# Antibody variants against a Streptomyces PadR family transcriptional regulator

The target, a PadR family regulator from Streptomyces: MTLPTITVLDVLANSAGENIHGLEICSRAHLGTGTVYPMLSRLEKAGLVSARWEDDQTWQEAANEEWRPRRRYYEITGAGKVALTESQQKPKFRARTAQAEDV

The starting antibody Fv, with VH and VL each numbered sequentially: VH: EVQLVQSGAEVKKPGESLKISCKGSGYKFTDHLIGWVRQMPGKGLEWMGDIESSDTKATYSEKFKVQVTISADKSISTAYLQWSSLKASDTAMYYCARVEYDYDRDKLVLVFYWGQGTLVTVSS VL: DIVMTQTPLSLSVTPGQPASISCRSSQSLVDSNGDINLHWYLQKPGQSPQLLIYKASNRRSGVPDRFSGSGSGTDFTLKISRVEAEDVGVYYCSQTDEYPTTFGQGTKVEIK

This is the structural model for those sequences.
């Protein structure tokens, strides 16, 4: 997994129980929409992330004050947590973490 | 309150350049797109193009792609519409609008907030 | 580009009487999620356009219930059950199903 992918999965893992949408993921991960949204699509297809739409009543109440489109909320799956844990246990900075004795 | 305030009316001659502005306030400018709409005298509305304020990437309707330049300066929450050489057929009202964009569907959804319009008159 | 065709182009209405405006698109405006990407705007004299109805039938907050939208696919209707003086202006349908967004020619509504 790439570092941006690990970062997004980590944001989702630390957001358990929240309704977190793509723009909030961008904000917390310090990544742009052009990176995050294609990645979320790939992660969903791979089963590492799941998504659901905001319900109609919640959206109508929020949109009544300042209109916005319905949000899609994202969660890390069990498979996603396993993949994240394996990436954090394997120092893929294998050149940096285990071989970073030059610092 | 969300507001879009446009620059004042312009009277120009053919061949002159022009840059008109649209300043957004009451929201986070970099979170939204700004679109531009032309209304020729006595005519309907035409979508010219739009700009993502965060990265200043513009998208154009094919009809307008070589006729105008859309730009933004996010440090002052302002989008611009610009001609290098005006024609008499550019005489129109120009509106800016805040675009409600759905990133999950990659689709423009709705135009809810409009500027007051800038009348551009091009005559010899 | 998706062509939007409005009829009539002009309407003269006695106050308190109904008005009906038709809009047709050159292709279906129903997307893969079932959303109907058709919207209605009113441009009052000397003003910017303002949204009335979004997604074919949803009134914007603050729009009177005498305005109603209906339709699906390629055929859409805006109805005003009783026209009031403040309803004068040009009504536009618009699609956001495909880029670029496009508008109908407009229907001018006047009080006679």
């Amino acid at each position: 997994m790439t570092l941006p992918t690990i970062t997004v999965l980590d944001v989702l893992a630390n957001s358990a129980g929240e309704n977190i949408h793509g723009l909030e993921i961008c904000s917390r991960a310090h990544l742009g929409t052009g990176t995050v949204y294609p990645m979320l699509s790939r992660l969903e297809k791979a089963g590492l992330v799941s998504a659901r739409w905001e319900d109609d009543q919640t959206w109508q109440e929020a949109a009544n004050e300042e209109w916005r489109p319905r949000r899609r909320y994202y969660e890390i799956t069990g498979a996603g947590k396993v993949a994240l844990t394996e990436s954090q246990q394997k120092p893929k900075f294998r050149a940096r973490t285990a071989q970073a004795e030059d610092v | 309150e969300v507001q879009l305030v446009q620059s004042g009316a312009e009277v120009k001659k053919p061949g002159e350049s022009l840059k008109i502005s649209c300043k957004g306030s009451g929201y986070k400018f970099t979170d939204h797109l700004i679109g531009w709409v032309r209304q020729m005298p006595g005519k309907g509305l035409e979508w010219m193009g739009d700009i993502e304020s965060s990265d200043t990437k513009a998208t154009y309707s094919e009809k307008f792609k070589v006729q105008v330049t859309i730009s933004a300066d996010k440090s002052i929450s302002t989008a611009y519409l610009q001609w290098s050489s005006l024609k008499a057929s550019d005489t129109a009202m120009y509106y800016c609008a805040r675009v409600e964009y759905d990133y999950d569907r990659d689709k423009l959804v709705l135009v809810f907030y409009w500027g007051q319009g800038t009348l551009v008159t091009v005559s010899s | 580009d998706i062509v939007m065709t409005q009829t009539p182009l002009s309407l003269s209405v006695t106050p308190g009487q109904p008005a009906s405006i038709s809009c047709r698109s050159s292709q279906s405006l129903v997307d893969s999620n079932g959303d109907i990407n058709l919207h209605w705007y009113l441009q009052k004299p000397g003003q910017s356009p303002q949204l009335l109805i979004y997604k074919a039938s949803n009134r914007r907050s603050g729009v009177p219930d005498r305005f109603s939208g209906s339709g699906s696919g390629t055929d859409f209707t805006l109805k005003i059950s009783r026209v009031e003086a403040e309803d004068v202006g040009v009504y536009y349908c618009s699609q956001t199903d495909e880029y670029p967004t496009t508008f109908g020619q407009g229907t001018k509504v006047e009080i006679k």

Every structure and binding outcome here is predicted by computation, and none has been measured.

## CDR-H3 and the target's aromatic residues

What happens if VH E100Y replaces a glutamate in CDR-H3 with tyrosine? Predicted binding is weaker, so the starting antibody remains the working design. VH Glu100 rests against target Trp67, whereas the tyrosine candidate cannot be placed reliably on the target, which leaves the cause open.

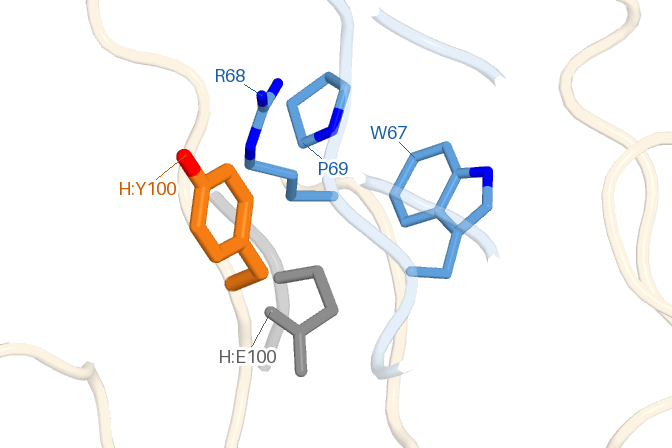
VH E100Y is shown near target Trp67, Arg68 and Pro69, with the old side chain gray, the new one orange and the target's residues blue. Throughout, dashed lines are the polar contacts of just the one model drawn; the text counts only contacts that most of the models share.

How does the loop respond when VH D104G removes a side chain? The modelled interface deteriorates sharply. VH Asp104 lies against target Tyr37, Trp53 and Arg72 and hydrogen bonds to target Tyr74. The candidate's binding geometry is uncertain, but glycine presumably gives up these contacts and loosens the backbone.

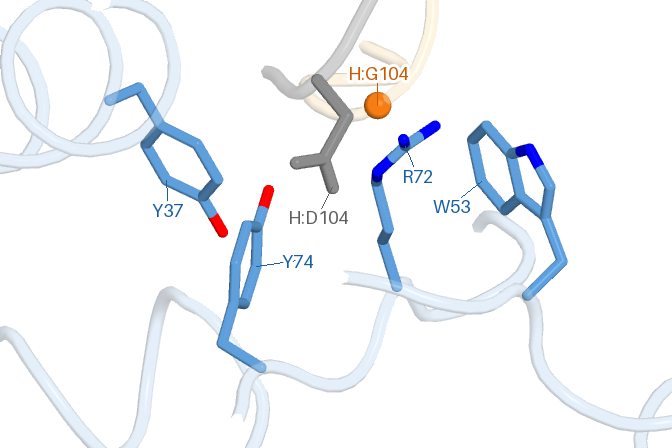
VH D104G is shown with target Tyr37, Trp53, Arg72 and Tyr74.

What about trading a nearby aspartate for a hydrophobic residue, with VH D102V? This candidate is expected to be a far weaker binder. VH Asp102 touches target Pro69, and no dependable placement emerges for the valine. Its branched shape or lack of charge may disturb the loop.

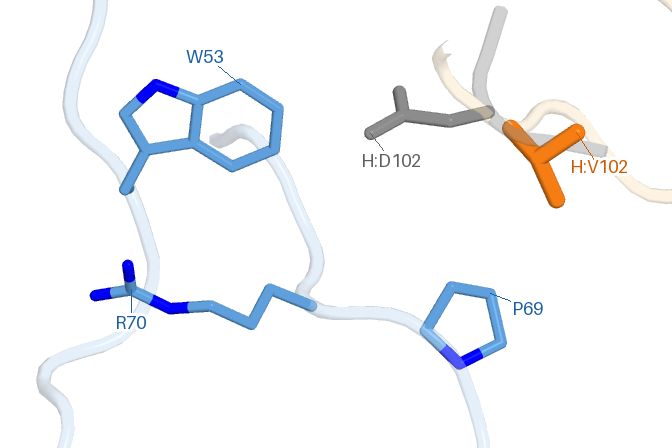
VH D102V appears with target Trp53, Pro69 and Arg70.

Can valine stand in for an aromatic ring, as in VH Y103V? The mutation is predicted to be very harmful. VH Tyr103 sits on a patch formed by target Leu23, Thr33 and Tyr37. Valine is probably too short to span it, although the modelled complex is too uncertain to show this.

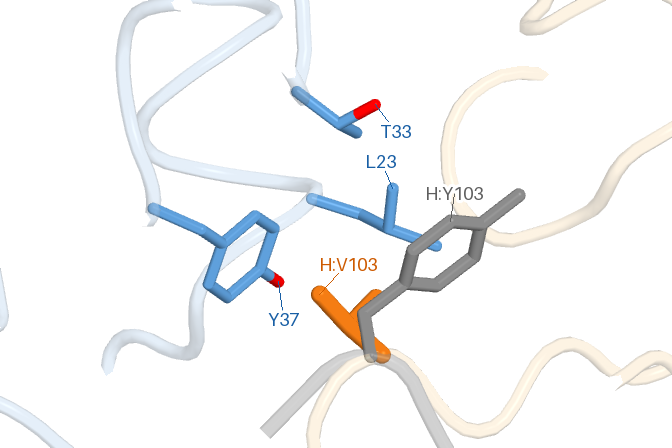
VH Y103V is drawn with target Leu23, Thr33 and Tyr37.

And if VH Y103F keeps the ring and removes only the hydroxyl? Predicted affinity increases, and this candidate becomes the working design. VH Phe103 meets the same target residues, Leu23, Thr33 and Tyr37. Elsewhere, VH Asp31 gains contact with target Leu23, while VH Asp102 leaves target Pro69 and VL Ser61 loses its hydrogen bond to target Asn64. A plain ring may suit this partly hydrophobic patch because a hydroxyl is costly to bury without a partner.

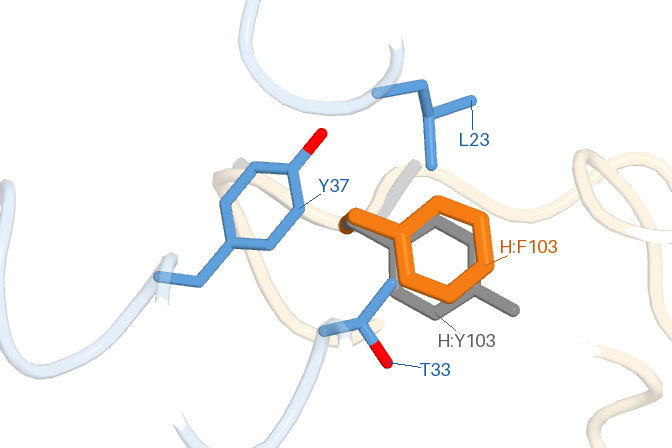
VH Y103F is shown beside target Leu23, Thr33 and Tyr37.

## The base and flanks of CDR-H3

What follows when VH R98N puts a shorter, neutral residue at the base of the loop? Predicted binding is much weaker. VH Arg98 forms a salt bridge with target Glu66. The candidate has no trustworthy arrangement to inspect, but asparagine lacks both the charge and the reach for that pairing, a likely reason for the drop.

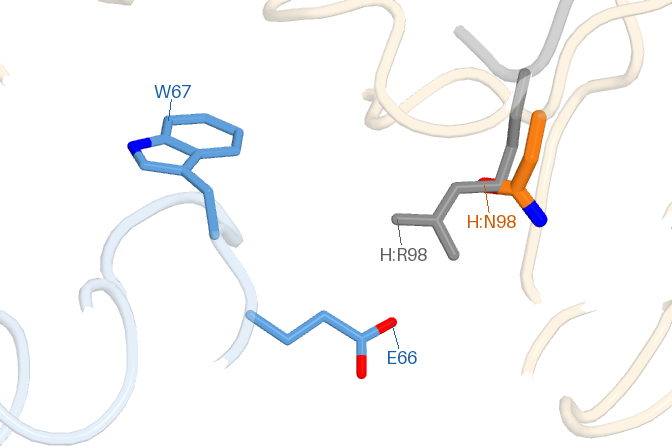
VH R98N appears with target Glu66 and Trp67.

Is another of the loop's arginines replaceable, through VH R105G? Predicted affinity decreases steeply. VH Arg105 leans on target Trp53, as arginines often do on aromatic rings. Where the glycine candidate would sit is unclear, and either the missing side chain or a more flexible loop could be responsible.

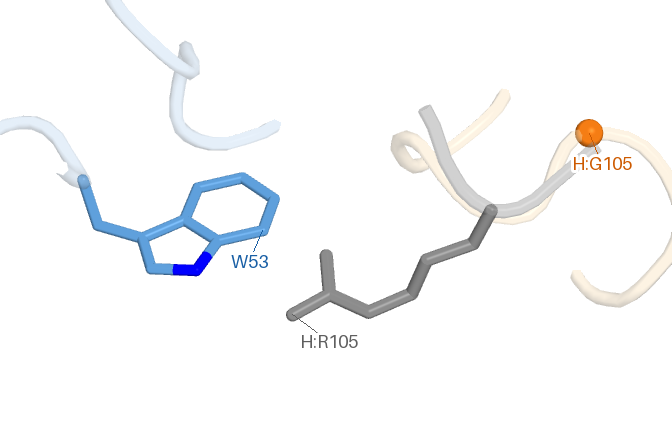
VH R105G, laid onto the earlier design's pose, is shown with target Trp53.

How does the largest aromatic side chain fare in VH E100W? The candidate is expected to be a weaker binder. Like the glutamate, VH Trp100 contacts target Trp67, and it also reaches target Arg68 and Pro69, while VH Asp31 loses its contact with target Leu23. Touching more of the target is no guarantee of a gain: the ring may shift the fit, or the negative charge may be missed near target Arg68.

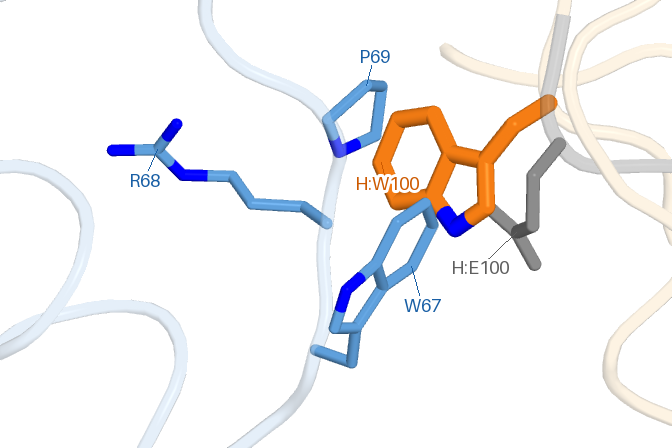
VH E100W is drawn with target Trp67, Arg68 and Pro69.

What if VH F112Q exchanges a ring for a polar amide? The modelled interface improves, and the mutation joins VH Y103F in the working design. VH Phe112 lies against target Trp67, whereas VH Gln112 hydrogen bonds to that residue's backbone. Relative to the previous working design, VH Asp55 also gains a hydrogen bond to the backbone of target Gly34, and VH Asp102 and Asp104 pick up contact with target Pro69 and Trp53, respectively. A directional bond at the base may help seat the whole loop.

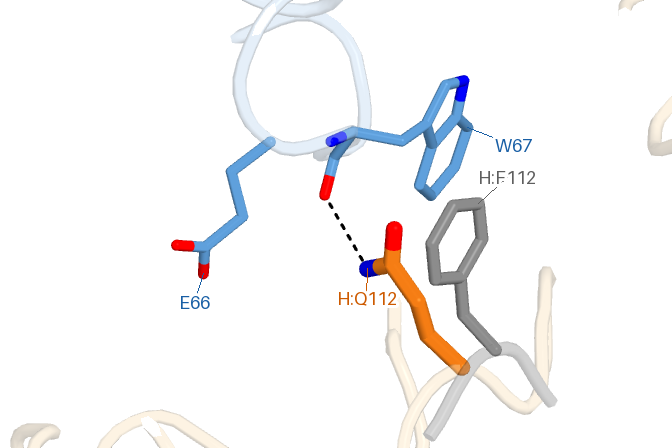
VH F112Q is shown with target Glu66 and Trp67.

Would a tryptophan serve in place of arginine, with VH R105W? The mutation is predicted to be harmful. Both side chains rest on target Trp53, so the contacts do not explain the difference. Taken with the glycine result, this suggests that arginine's charge or long, flexible shape offers something that bulk alone does not.

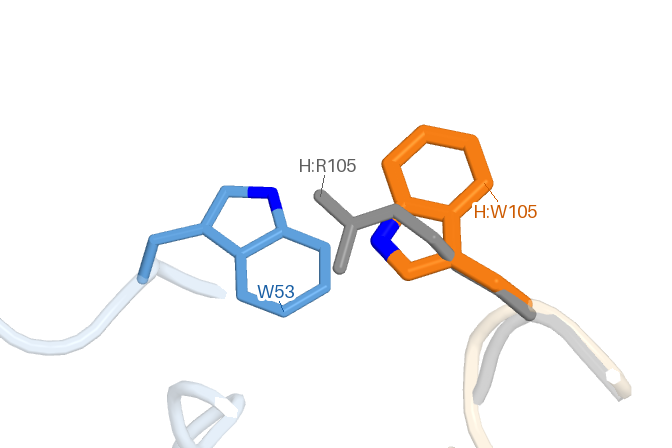
VH R105W appears beside target Trp53.

## The VL framework and the middle of CDR-H3

What does the framework mutation VL Y54D do? Predicted affinity decreases. In the working design VL Tyr54 presses against target Trp67, but the shorter aspartate only grazes it. The ring probably helps enclose that tryptophan, a job poorly suited to a small, charged group.

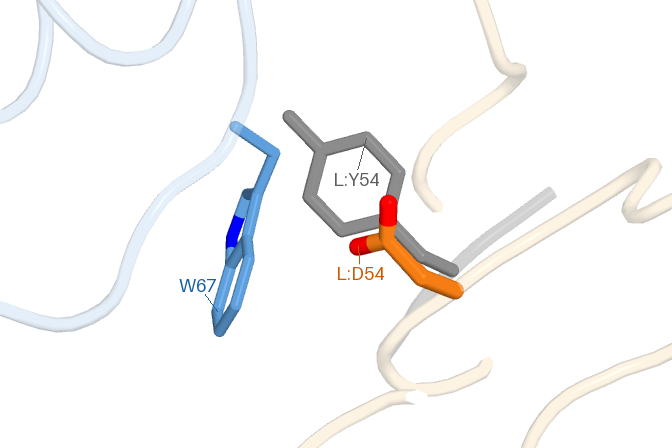
VL Y54D is drawn with target Trp67.

Does VH E100Y behave differently now that VH Phe103 and Gln112 are present? Predicted binding is again weaker. VH Tyr100 contacts target Arg68 and Pro69 and gives up the glutamate's contact with target Trp67. VL Lys55 now touches that tryptophan, while VH Ser54 loses a hydrogen bond to target Thr33. As with tryptophan, extra bulk or the loss of charge may be the cause.

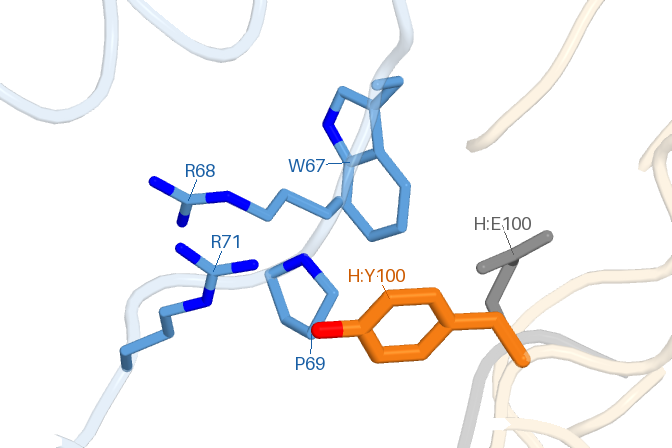
VH E100Y is shown with target Trp67, Arg68, Pro69 and Arg71.

What comes of restoring the hydroxyl in this setting, with VH F103Y? The modelled interface deteriorates. The ring still meets target Leu23, Thr33 and Tyr37, but the hydrogen bonds from VH Ser54 to target Thr33 and from VH Asp55 to the backbone of target Gly34 disappear. Accommodating the hydroxyl may nudge the target away from CDR-H2.

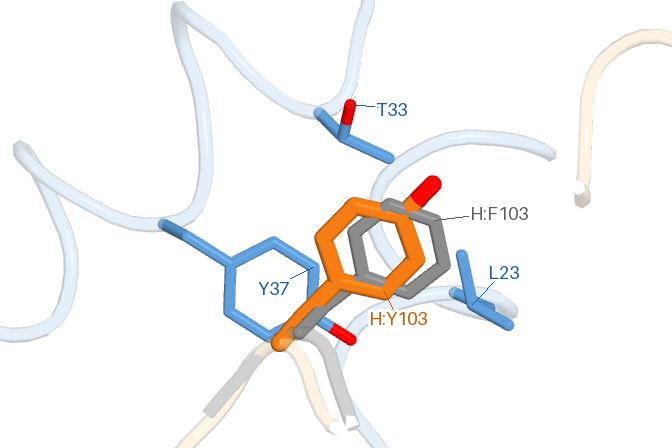
VH F103Y appears with target Leu23, Thr33 and Tyr37.

Does removing a nearby hydroxyl, through VH Y101F, make a difference? The mutation is predicted to be harmless but brings no clear gain, so the working design keeps VH Tyr101. Either ring only brushes target Pro69, which may explain the indifference. The hydrogen bond from VH Ser54 to target Thr33 is lost here too, so that loss alone is unlikely to explain the declines with VH E100Y and F103Y.

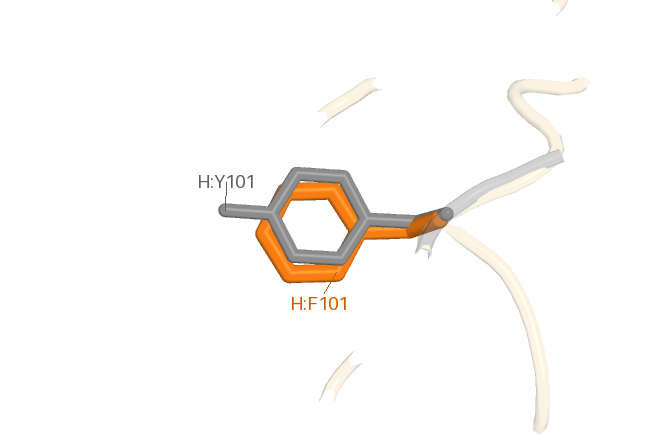
VH Y101F is shown with no target residue close enough to be drawn.

## CDR-H2 and the tip of CDR-H3

What is the effect of VH E52N, which swaps an acid in CDR-H2 for a shorter amide? It is predicted to be helpful and is carried into the working design. VH Glu52 and Asn52 both hydrogen bond to target Thr33. VH Ser54 trades its hydrogen bond with that threonine for simple contact, VH Asp55 loses its bond to the backbone of target Gly34, and VH Tyr113 gains one to target Glu66. Plausibly, asparagine serves the same partner without the cost of drawing a charge out of water.

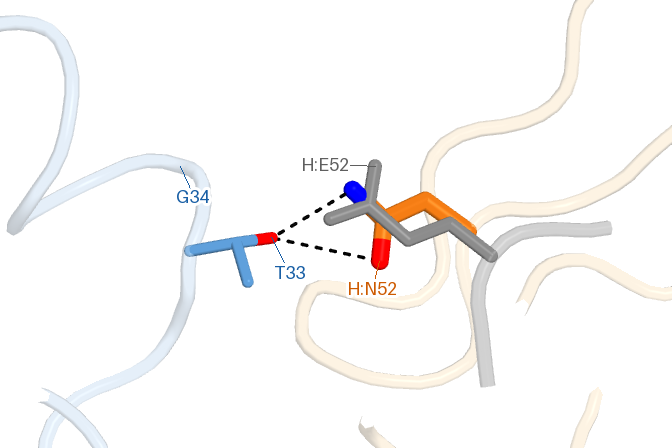
VH E52N is drawn with target Thr33 and Gly34.

How does VH D104Y turn out, placing a ring where glycine was tried earlier? Predicted binding is stronger, and the candidate becomes the working design. VH Tyr104 lies against target Trp53 and Arg72, without the aspartate's contact with target Tyr37 or its hydrogen bond to target Tyr74. VH Arg105 leaves target Trp53, and VH Ser54 returns from simple contact to hydrogen bonding with target Thr33. A broad ring against the flat groups of tryptophan and arginine may more than repay what is lost.

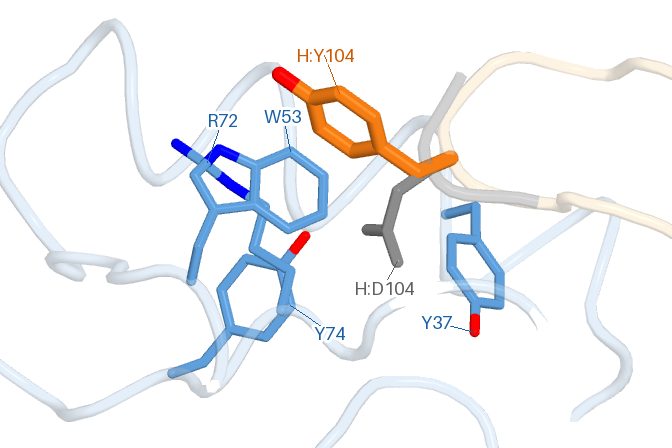
VH D104Y is shown with target Tyr37, Trp53, Arg72 and Tyr74.

What happens when VH F103W enlarges the neighboring ring? This candidate is expected to be a weaker binder and is set aside. VH Trp103 touches target Leu23, Thr33 and Tyr37 just as phenylalanine does, so the contacts give no direct explanation. Its larger shape or polar ring nitrogen may fit the patch less well.

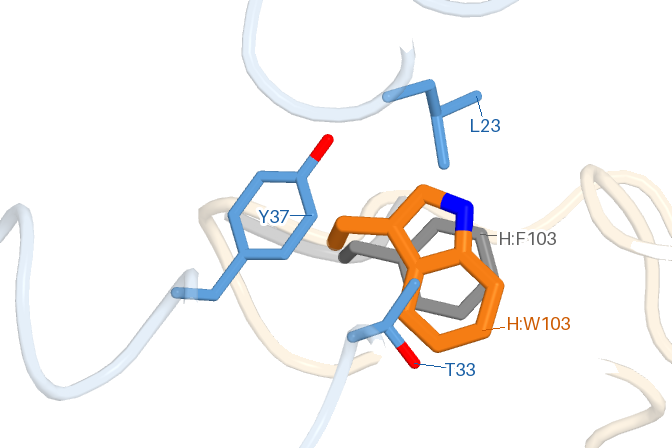
VH F103W appears with target Leu23, Thr33 and Tyr37.

## The whole interface

The best design overall carries VH E52N, Y103F, D104Y and F112Q. Its interface is modelled with confidence, and its predicted binding is far stronger than that of the starting antibody.

Its sequence is: VH: EVQLVQSGAEVKKPGESLKISCKGSGYKFTDHLIGWVRQMPGKGLEWMGDINSSDTKATYSEKFKVQVTISADKSISTAYLQWSSLKASDTAMYYCARVEYDFYRDKLVLVQYWGQGTLVTVSS VL: DIVMTQTPLSLSVTPGQPASISCRSSQSLVDSNGDINLHWYLQKPGQSPQLLIYKASNRRSGVPDRFSGSGSGTDFTLKISRVEAEDVGVYYCSQTDEYPTTFGQGTKVEIK

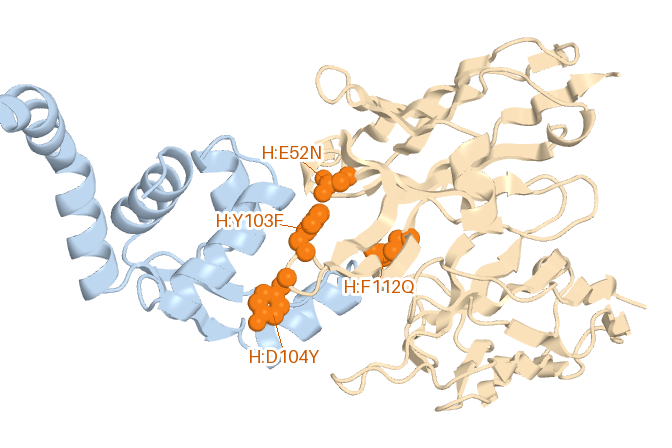
The whole final complex is shown with the target pale blue, the binder pale orange and the side chains that differ from the start as orange spheres.

So what does this target want from a binder? The predictions favor an interface carried mainly by CDR-H3, with aromatic rings at its tip. Phenylalanine at VH 103 suits target Leu23, Thr33 and Tyr37 better than valine, tyrosine or tryptophan does, and tyrosine at VH 104 suits target Trp53 and Arg72.

Around target Glu66 and Trp67, they favor mixed chemistry. VH Arg98 supplies a salt bridge to the glutamate, and VH Tyr113 adds a hydrogen bond. VH Gln112 bonds to the tryptophan's backbone, while VH Glu100, Val109 and Leu110 and VL Tyr54 and Lys55 gather around that residue. At target Thr33, the preference is for a neutral hydrogen bonding partner at VH 52, accompanied by VH Ser54. In CDR-H1, VH Lys28 hydrogen bonds to target Ser27 and VH Asp31 touches target Leu23, though no candidate varies either.

The predictions argue most strongly against glycine at VH 104 or 105, valine at VH 102 or 103, and asparagine in place of VH Arg98. They also disfavor aspartate at VL 54 and large rings at VH 100 or 105, where the original charged side chains fare better.